The target was a helix-turn-helix protein from Hyphomicrobiales, possibly a single domain of it.

Target sequence: MAHVSSHTSVQPDEWLCTKEVARLTKLSPSLYEKARLPGRWNGLPWYKIGGRVLYRKSEVLAWMDSFRIEGGVRHV

Starting antibody Fv, numbered sequentially along each chain: VH: EVKLDETGGGLVQPGRPMKLSCVASGFTFSSLYMNWVRQSPEKGLEWVAQINTKSQDYETYYSDSVKGRFTISRDDSKSSVYLQMNNLRVEDMGIYYCTGQYYLDIYWGQGTSVTVSS VL: DVVMTQTPLSLPVSLGDQASISCRSSQSFENFIGLGFIRWYLQKPGQSPKVLIYKLSERASGVPDRFSGSGSGTDFTLKISRVEAEDLGVYFCSQSYYSPPTFGGGTKLEIK

Computed backbone of the complex, before any changes:
């Protein structure tokens, strides 16, 4: 079932590089680099801007939240 | 509710081309990673191709079995993804599913049948 | 490619039985991110696969609580506590953490 586009902060979004994402989520930068490998269904959006890989903070937080275990009623 | 509808399958002779289409509704299509997955009795479910979103320059990826013969593409203004299949082989036959992914959610179409017969 | 090996290939049951389906991967899933990409599907005749379990153990919408998923490392299990007629069909495990995404060969749950 579609995840309704998660409502995150209404504040201006922030652009993060891979190292900043790793720091924010307390996961390794290597995990994020490997998640961009071809054929992966990892689901975390990322952006090529001026030859750089960047992420939106709101989308990273939503992606981390998607690993929460939800009880009971299906999506309920 | 996401709905994916594939069309374009049918009977084709080996060596000939075929183009599959998939139209999405009920979601922001431009946010989905789009894939084709095929199913045959002999090989089961098999990933075929992926196309990324605009933010990732619409990068494309192919399984080794179809590289150089198949081309995935998308048109976000029409909420559509396509699979151009050239030089079809008997081993390409099966049911082709269009799939879309948003975070951990994966959506499947109903499938379109491709029969490759000499 | 990561190979997902399902056993058994066919699982005949009586209605009301417990059922257990095993899936073994050729690569280990040792962190919660990787395990989040372990899924189970049910495919009924003439239909596409439908997500039954995602994130290793989370039931998709509308899936009754008689279905449960578990596992770690290379070993994953789907259990059905009391099989009902609507549960019959082919079950597939899958992983999409390693590139490319791969699927198990399927387990047919059928009436004996």

All structures and outcomes were predictions, with each effect inferred by comparing modelled interfaces rather than by experiment.

## Mutant 1: VH 56 and VL 58, 99 and 100

Methionine in place of VH Gln56, aspartate in place of VL Glu58, methionine in place of VL Ser99 and glutamate in place of VL Pro100 together scored far below the starting design, which remained the reference. Gln56, Glu58 and Ser99 had hydrogen-bonded to the target backbone at Trp46, Glu70 and Pro38, respectively. Methionine side chains cannot provide such bonds, but the mutant could not be placed reliably and no single change could be blamed.

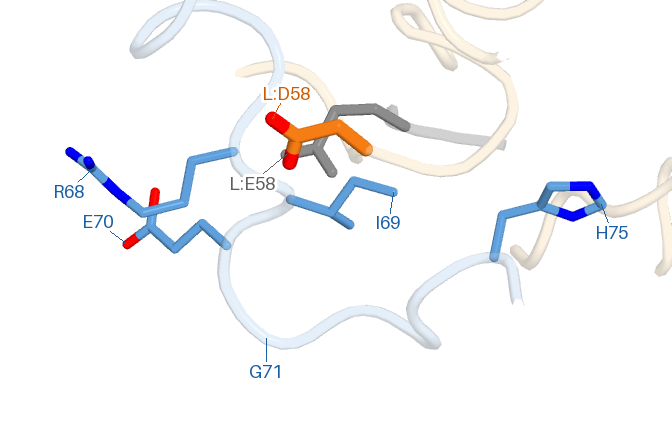
Aspartate in place of VL Glu58 near target Arg68, Ile69 and Glu70, with the old side chain gray, the new one orange and target residues blue. These views use one predicted model apiece and draw its polar contacts as dashes; only those that persist from model to model count as bonds in the text.

## Mutant 2: VH 31 and 55, VL 96 and 99

This mutant combined lysine in place of VH Ser31, tyrosine in place of VH Ser55, glycine in place of VL Ser96 and arginine in place of VL Ser99. It outperformed the reference in silico, and all four changes were carried forward.

In CDR-L3, Ser99 had offered only its bond to target Pro38. Arg99 lay along the target's Pro38–Arg40 loop and hydrogen-bonded to the backbone of Gly39 and Arg40. Gly96 gave up most of the serine's contact with target Trp41. Tyr55 lost a bond to target Trp46 but kept the contacts with Tyr47 and Lys48, while position 31 remained without a steady partner. The pose also shifted, so the gain could not be assigned to one change from this mutant alone.

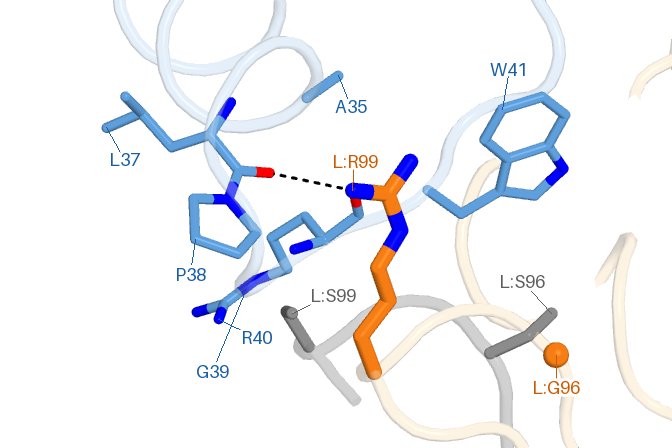
Arginine in place of VL Ser99 and glycine in place of VL Ser96, with target Pro38, Gly39, Arg40 and Trp41.

## Mutant 3: VL 33

Phenylalanine in place of VL Ile33 was predicted to bind far worse than the reference. Both side chains, in CDR-L1, contacted target Leu27, Leu31, Asn42, Trp63 and Phe67, although neighbouring VL Phe32 lost touch with Leu27. The contacts hardly explained so large a drop, but this mostly hydrophobic patch may have suited a compact, branched side chain better than a ring.

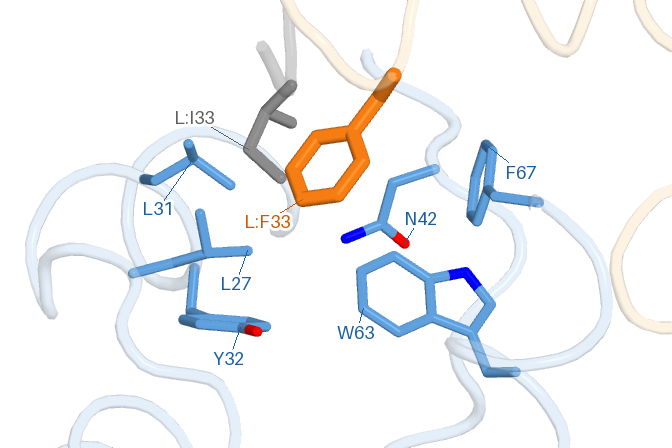
Phenylalanine in place of VL Ile33 among target Leu27, Leu31, Trp63 and Phe67.

## Mutant 4: VL 96

Aspartate in place of VL Gly96 was computed to be unfavorable. Either residue only grazed target Trp41. VL Arg99 gained contact with that tryptophan but lost its bond to the target Arg40 backbone. A carboxylate beside the indole ring may have been costly to shield from water.

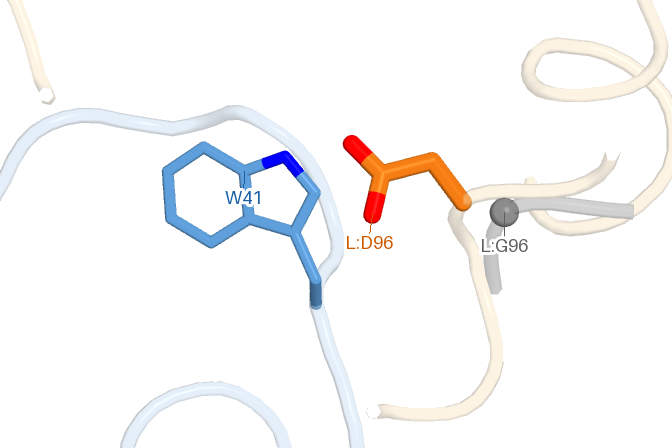
Aspartate in place of VL Gly96 beside target Trp41.

## Mutant 5: VH 33

With glutamine in place of VH Tyr33, the design underperformed in silico. The CDR-H1 tyrosine had rested against target Trp41, which glutamine scarcely reached, and VL Phe37 also lost contact with target Phe67. A broad aromatic face probably covered the indole better than a flexible amide.

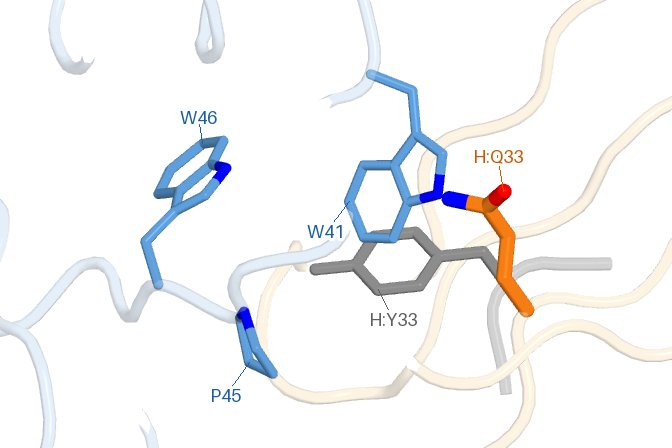
Glutamine in place of VH Tyr33 near target Trp41, Pro45 and Trp46.

## Mutant 6: VL 99

Restoring serine in place of VL Arg99 was expected to reduce affinity. Serine bonded to the target Pro38 backbone and touched Arg40, but lacked arginine's bonds to Gly39 and Arg40. VH Asn35 and Val37 gained contact with target Trp41 as VH Tyr33 lost it, and the salt bridge from VH Asp57 to target Lys48 disappeared. This isolated reversion indicated that Arg99 had contributed to the gain in mutant 2.

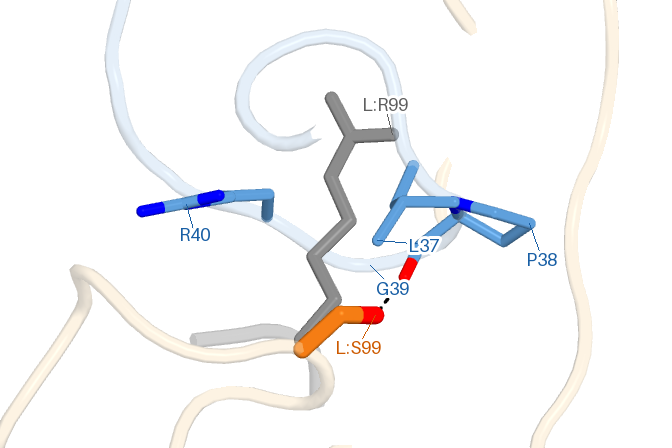
Serine in place of VL Arg99 beside target Leu37 to Arg40, with the old binder laid onto the new pose.

## Mutant 7: VL 99

Leucine in place of VL Arg99 scored below the reference. It contacted only target Gly39 and made none of arginine's hydrogen bonds. Hydrophobic bulk was apparently a poor substitute for a long, polar residue against this loop's exposed backbone.

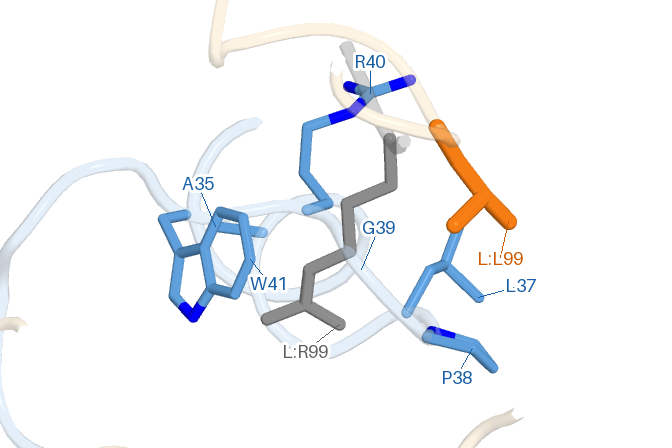
Leucine in place of VL Arg99 beside target Pro38, Gly39 and Arg40.

## Mutant 8: VH 57

Glutamine in place of VH Asp57 left predicted binding about the same, and the aspartate was kept. The salt bridge from CDR-H2 to target Lys48 gave way to simple packing against the lysine. The charge pair therefore seemed to add little, as is common where water competes for both partners.

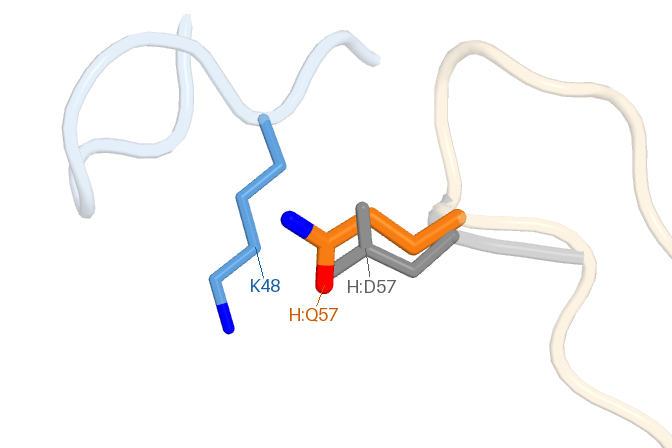
Glutamine in place of VH Asp57 beside target Lys48.

## Mutant 9: VL 58 and 99

Leucine in place of VL Glu58, paired with glutamine in place of VL Arg99, was predicted to bind worse. Position 58 only brushed the target around Glu70 in either form. Gln99 still lay along target Pro38–Arg40 but without the hydrogen bonds, and VL Tyr97 lost its packing against Arg40. The missing bonds were a plausible cause, although the changes were not separated.

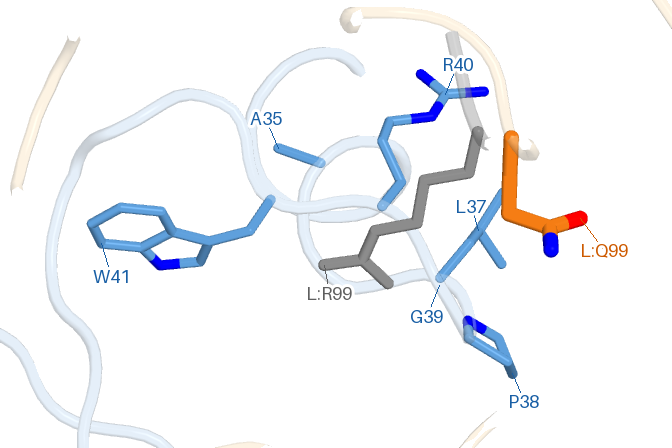
Glutamine in place of VL Arg99 beside target Pro38, Gly39 and Arg40.

## Mutant 10: VL 37

Alanine in place of VL Phe37 was computed to be unfavorable. The CDR-L1 ring had spanned target Trp41, Asn42 and Phe67, whereas alanine made only marginal contact with Trp41. The pose shifted, bringing VH Asn35, Trp47 and Gln50 against that tryptophan, while VH Tyr103 and Leu104 lost contact with target Ala62 and Ser66, respectively. The ring appeared to hold the antibody against loop and helix at once.

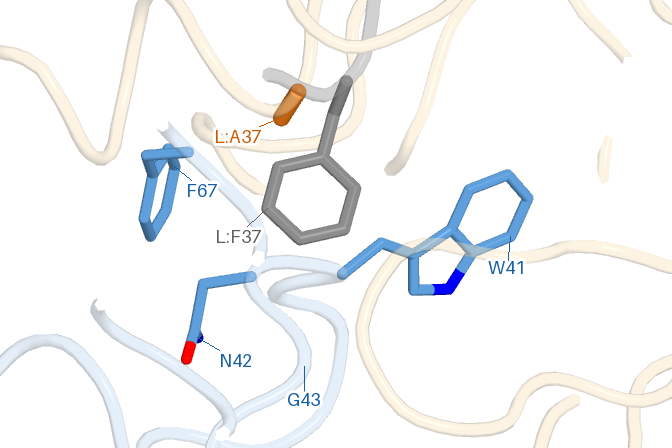
Alanine in place of VL Phe37 near target Trp41, Asn42 and Phe67.

## Mutant 11: VH 50 and 101, VL 33 and 99

Tyrosine in place of VH Gln50, isoleucine in place of VH Gln101, arginine in place of VL Ile33 and asparagine in place of VL Arg99 together scored far below the reference. No dependable pose emerged. Gln101 had packed against target Trp41 and Gln50 had skimmed it, so the changes reached that residue, the preceding loop and the hydrophobic patch simultaneously. A charge at VL 33 was one possible cause among several.

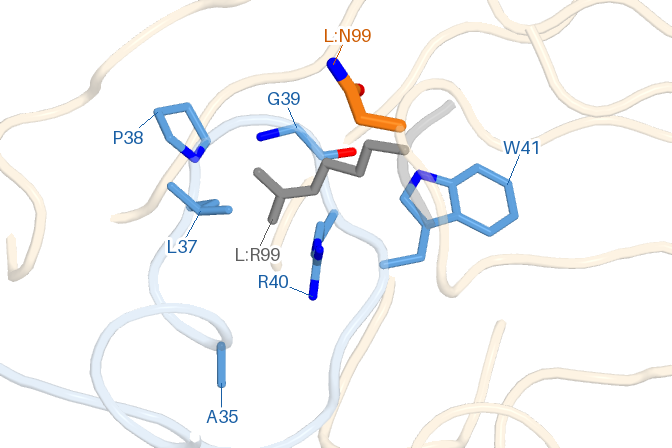
Asparagine in place of VL Arg99 near target Pro38, Gly39 and Arg40.

## Mutant 12: VH 53

Leucine in place of VH Thr53 was expected to enhance affinity, and this mutant became the reference. The CDR-H2 threonine had no steady partner, while leucine lightly touched target Pro45, and VL Arg99 gained contact with target Trp41. Extra nonpolar surface near the proline may have helped, though so light a contact was at most a partial explanation.

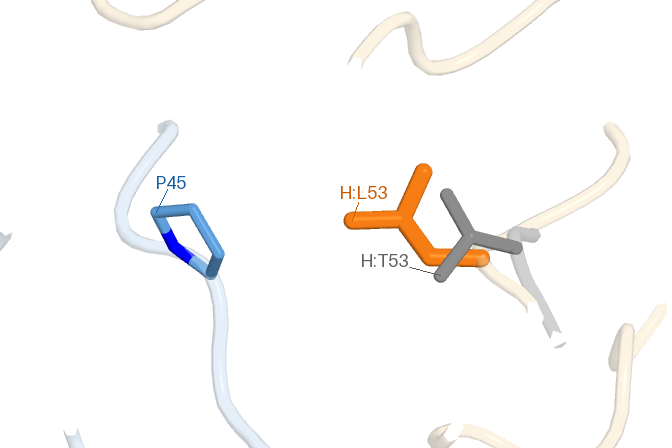
Leucine in place of VH Thr53 near target Pro45.

## Mutant 13: VL 30 and 56

A mutant with leucine in place of VL Glu30 and alanine in place of VL Leu56 outperformed the reference in silico and replaced it. Neither position, in CDR-L1 and CDR-L2 respectively, steadily contacted the target before or after. The contacts thus gave no explanation, and any effect on loop shape could not be credited to either change alone.

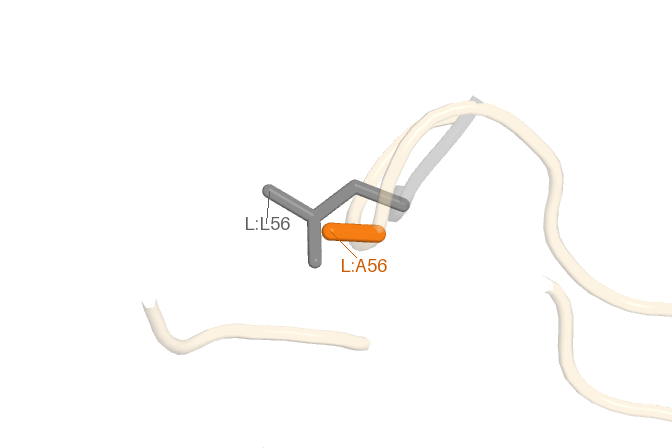
Alanine in place of VL Leu56, with no target residue close enough to be drawn.

## Mutant 14: VH 55 and VL 101

Serine in place of VH Tyr55, together with alanine in place of VL Pro101, scored about level with the reference and was not adopted. Ser55 kept the packing against target Tyr47 and the backbone pairing with Lys48, and added a bond to the Trp46 backbone. VH Glu59 gained a salt bridge to target Lys48. Neither residue at VL 101 made steady contact.

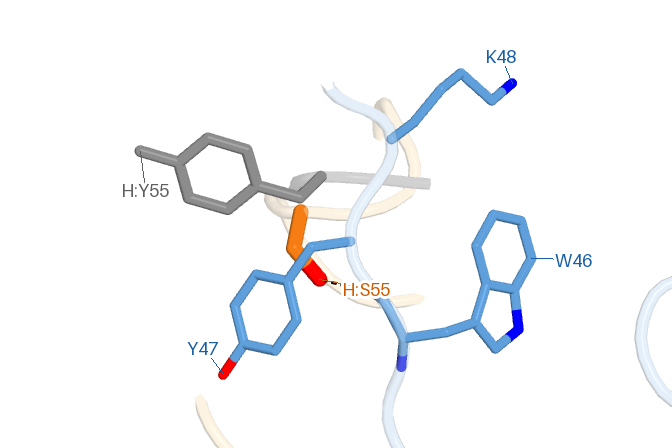
Serine in place of VH Tyr55 beside target Trp46, Tyr47 and Lys48.

## Mutant 15: VL 57

Glutamate in place of VL Ser57 was predicted to bind far worse. It packed against target Ile69, which the CDR-L2 serine had only grazed. VH Glu59 paired with target Lys48, but VH Tyr103 and VL Arg99 lost their bonds to the target backbone at Glu59 and Pro38, respectively. Pressing a carboxylate against a nonpolar side chain may have unsettled the wider interface.

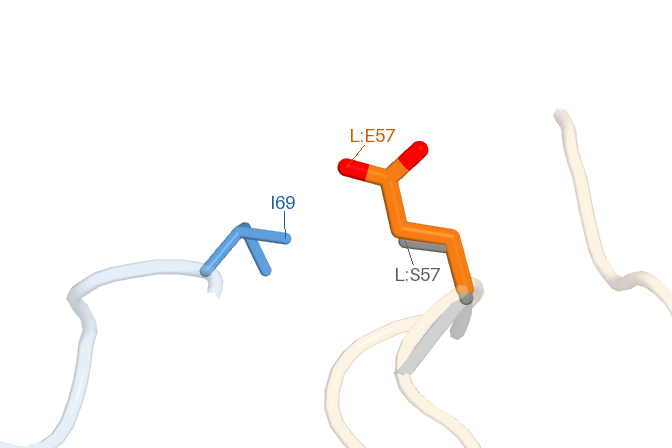
Glutamate in place of VL Ser57 beside target Ile69.

## Mutant 16: VH 55

On its own, serine in place of VH Tyr55 was computed to be roughly neutral, and the tyrosine stayed. The bond to target Trp46 and the salt bridge from VH Glu59 to target Lys48 reappeared without net benefit. Both residues touched target Tyr47 and paired with the Lys48 backbone, suggesting that main-chain placement mattered more here than side-chain size.

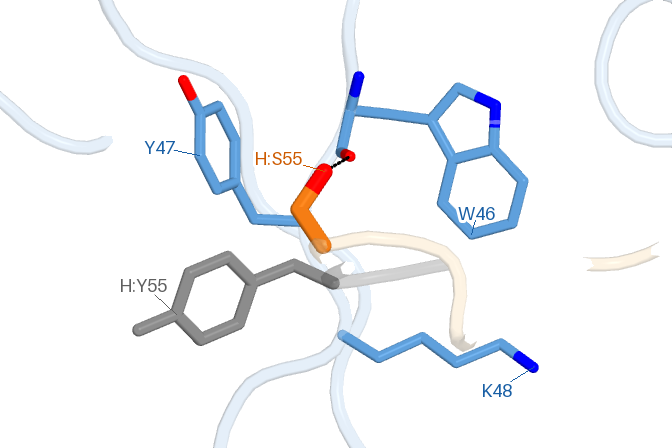
Serine in place of VH Tyr55 alongside target Trp46, Tyr47 and Lys48.

## Mutant 17: VH 55 and VL 33

Phenylalanine in place of VH Tyr55, combined with serine in place of VL Ile33, greatly underperformed in silico. The mutant's pose was too uncertain to assign contacts. Ile33 had packed against target Leu27, Trp63 and Phe67, which a small polar residue would cover poorly. Since VH 55 had tolerated a larger change, Ser33 was the likelier cause, though it was not tested alone.

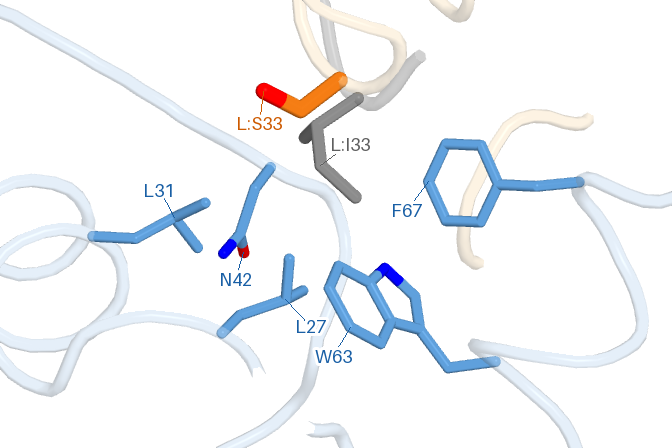
Serine in place of VL Ile33 near target Leu27, Trp63 and Phe67, with the mutant laid onto the reference pose.

## The resulting design and the target's preferences

Mutant 13 was the best design overall, scoring far above the start with a confidently modelled interface. It carried VH Lys31, Leu53 and Tyr55 and VL Leu30, Ala56, Gly96 and Arg99.

Final sequence: VH: EVKLDETGGGLVQPGRPMKLSCVASGFTFSKLYMNWVRQSPEKGLEWVAQINLKYQDYETYYSDSVKGRFTISRDDSKSSVYLQMNNLRVEDMGIYYCTGQYYLDIYWGQGTSVTVSS VL: DVVMTQTPLSLPVSLGDQASISCRSSQSFLNFIGLGFIRWYLQKPGQSPKVLIYKASERASGVPDRFSGSGSGTDFTLKISRVEAEDLGVYFCSQGYYRPPTFGGGTKLEIK

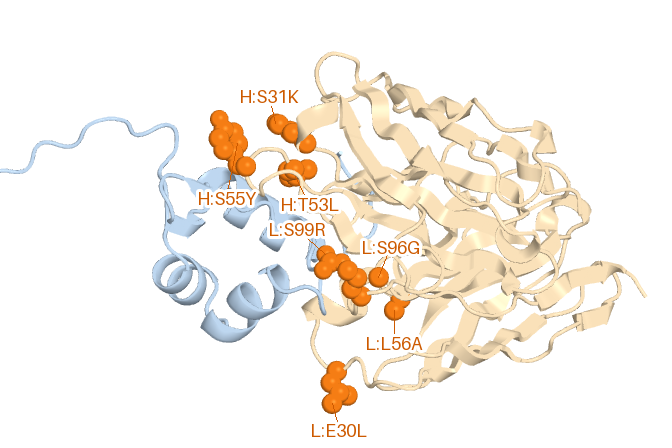
The final complex, with the target pale blue, the binder pale orange and side chains that differ from the start as orange spheres.

The predictions favored a binder that gripped both the target's Pro38–Trp41 loop and its hydrophobic patch around Leu27, Trp63 and Phe67. The loop was best served by arginine at VL 99, which combined packing with backbone hydrogen bonds, and by aromatic rings at VH 33 and VL 37 against Trp41. The patch favored compact, branched isoleucine at VL 33. VL Phe32 and VH Tyr103 and Leu104 also covered this region, but were never varied.

Near the target's Pro45–Lys48 stretch, leucine was preferred to threonine at VH 53, whereas VH 55 accepted serine or tyrosine and VH 57 did not need a charge. VL Leu30 and Ala56 were favored as a pair for reasons the contacts did not reveal. The predictions argued against acidic side chains at VL 96 and VL 57, beside target Trp41 and Ile69, against phenylalanine at VL 33, and against giving up either the arginine or the rings flanking Trp41.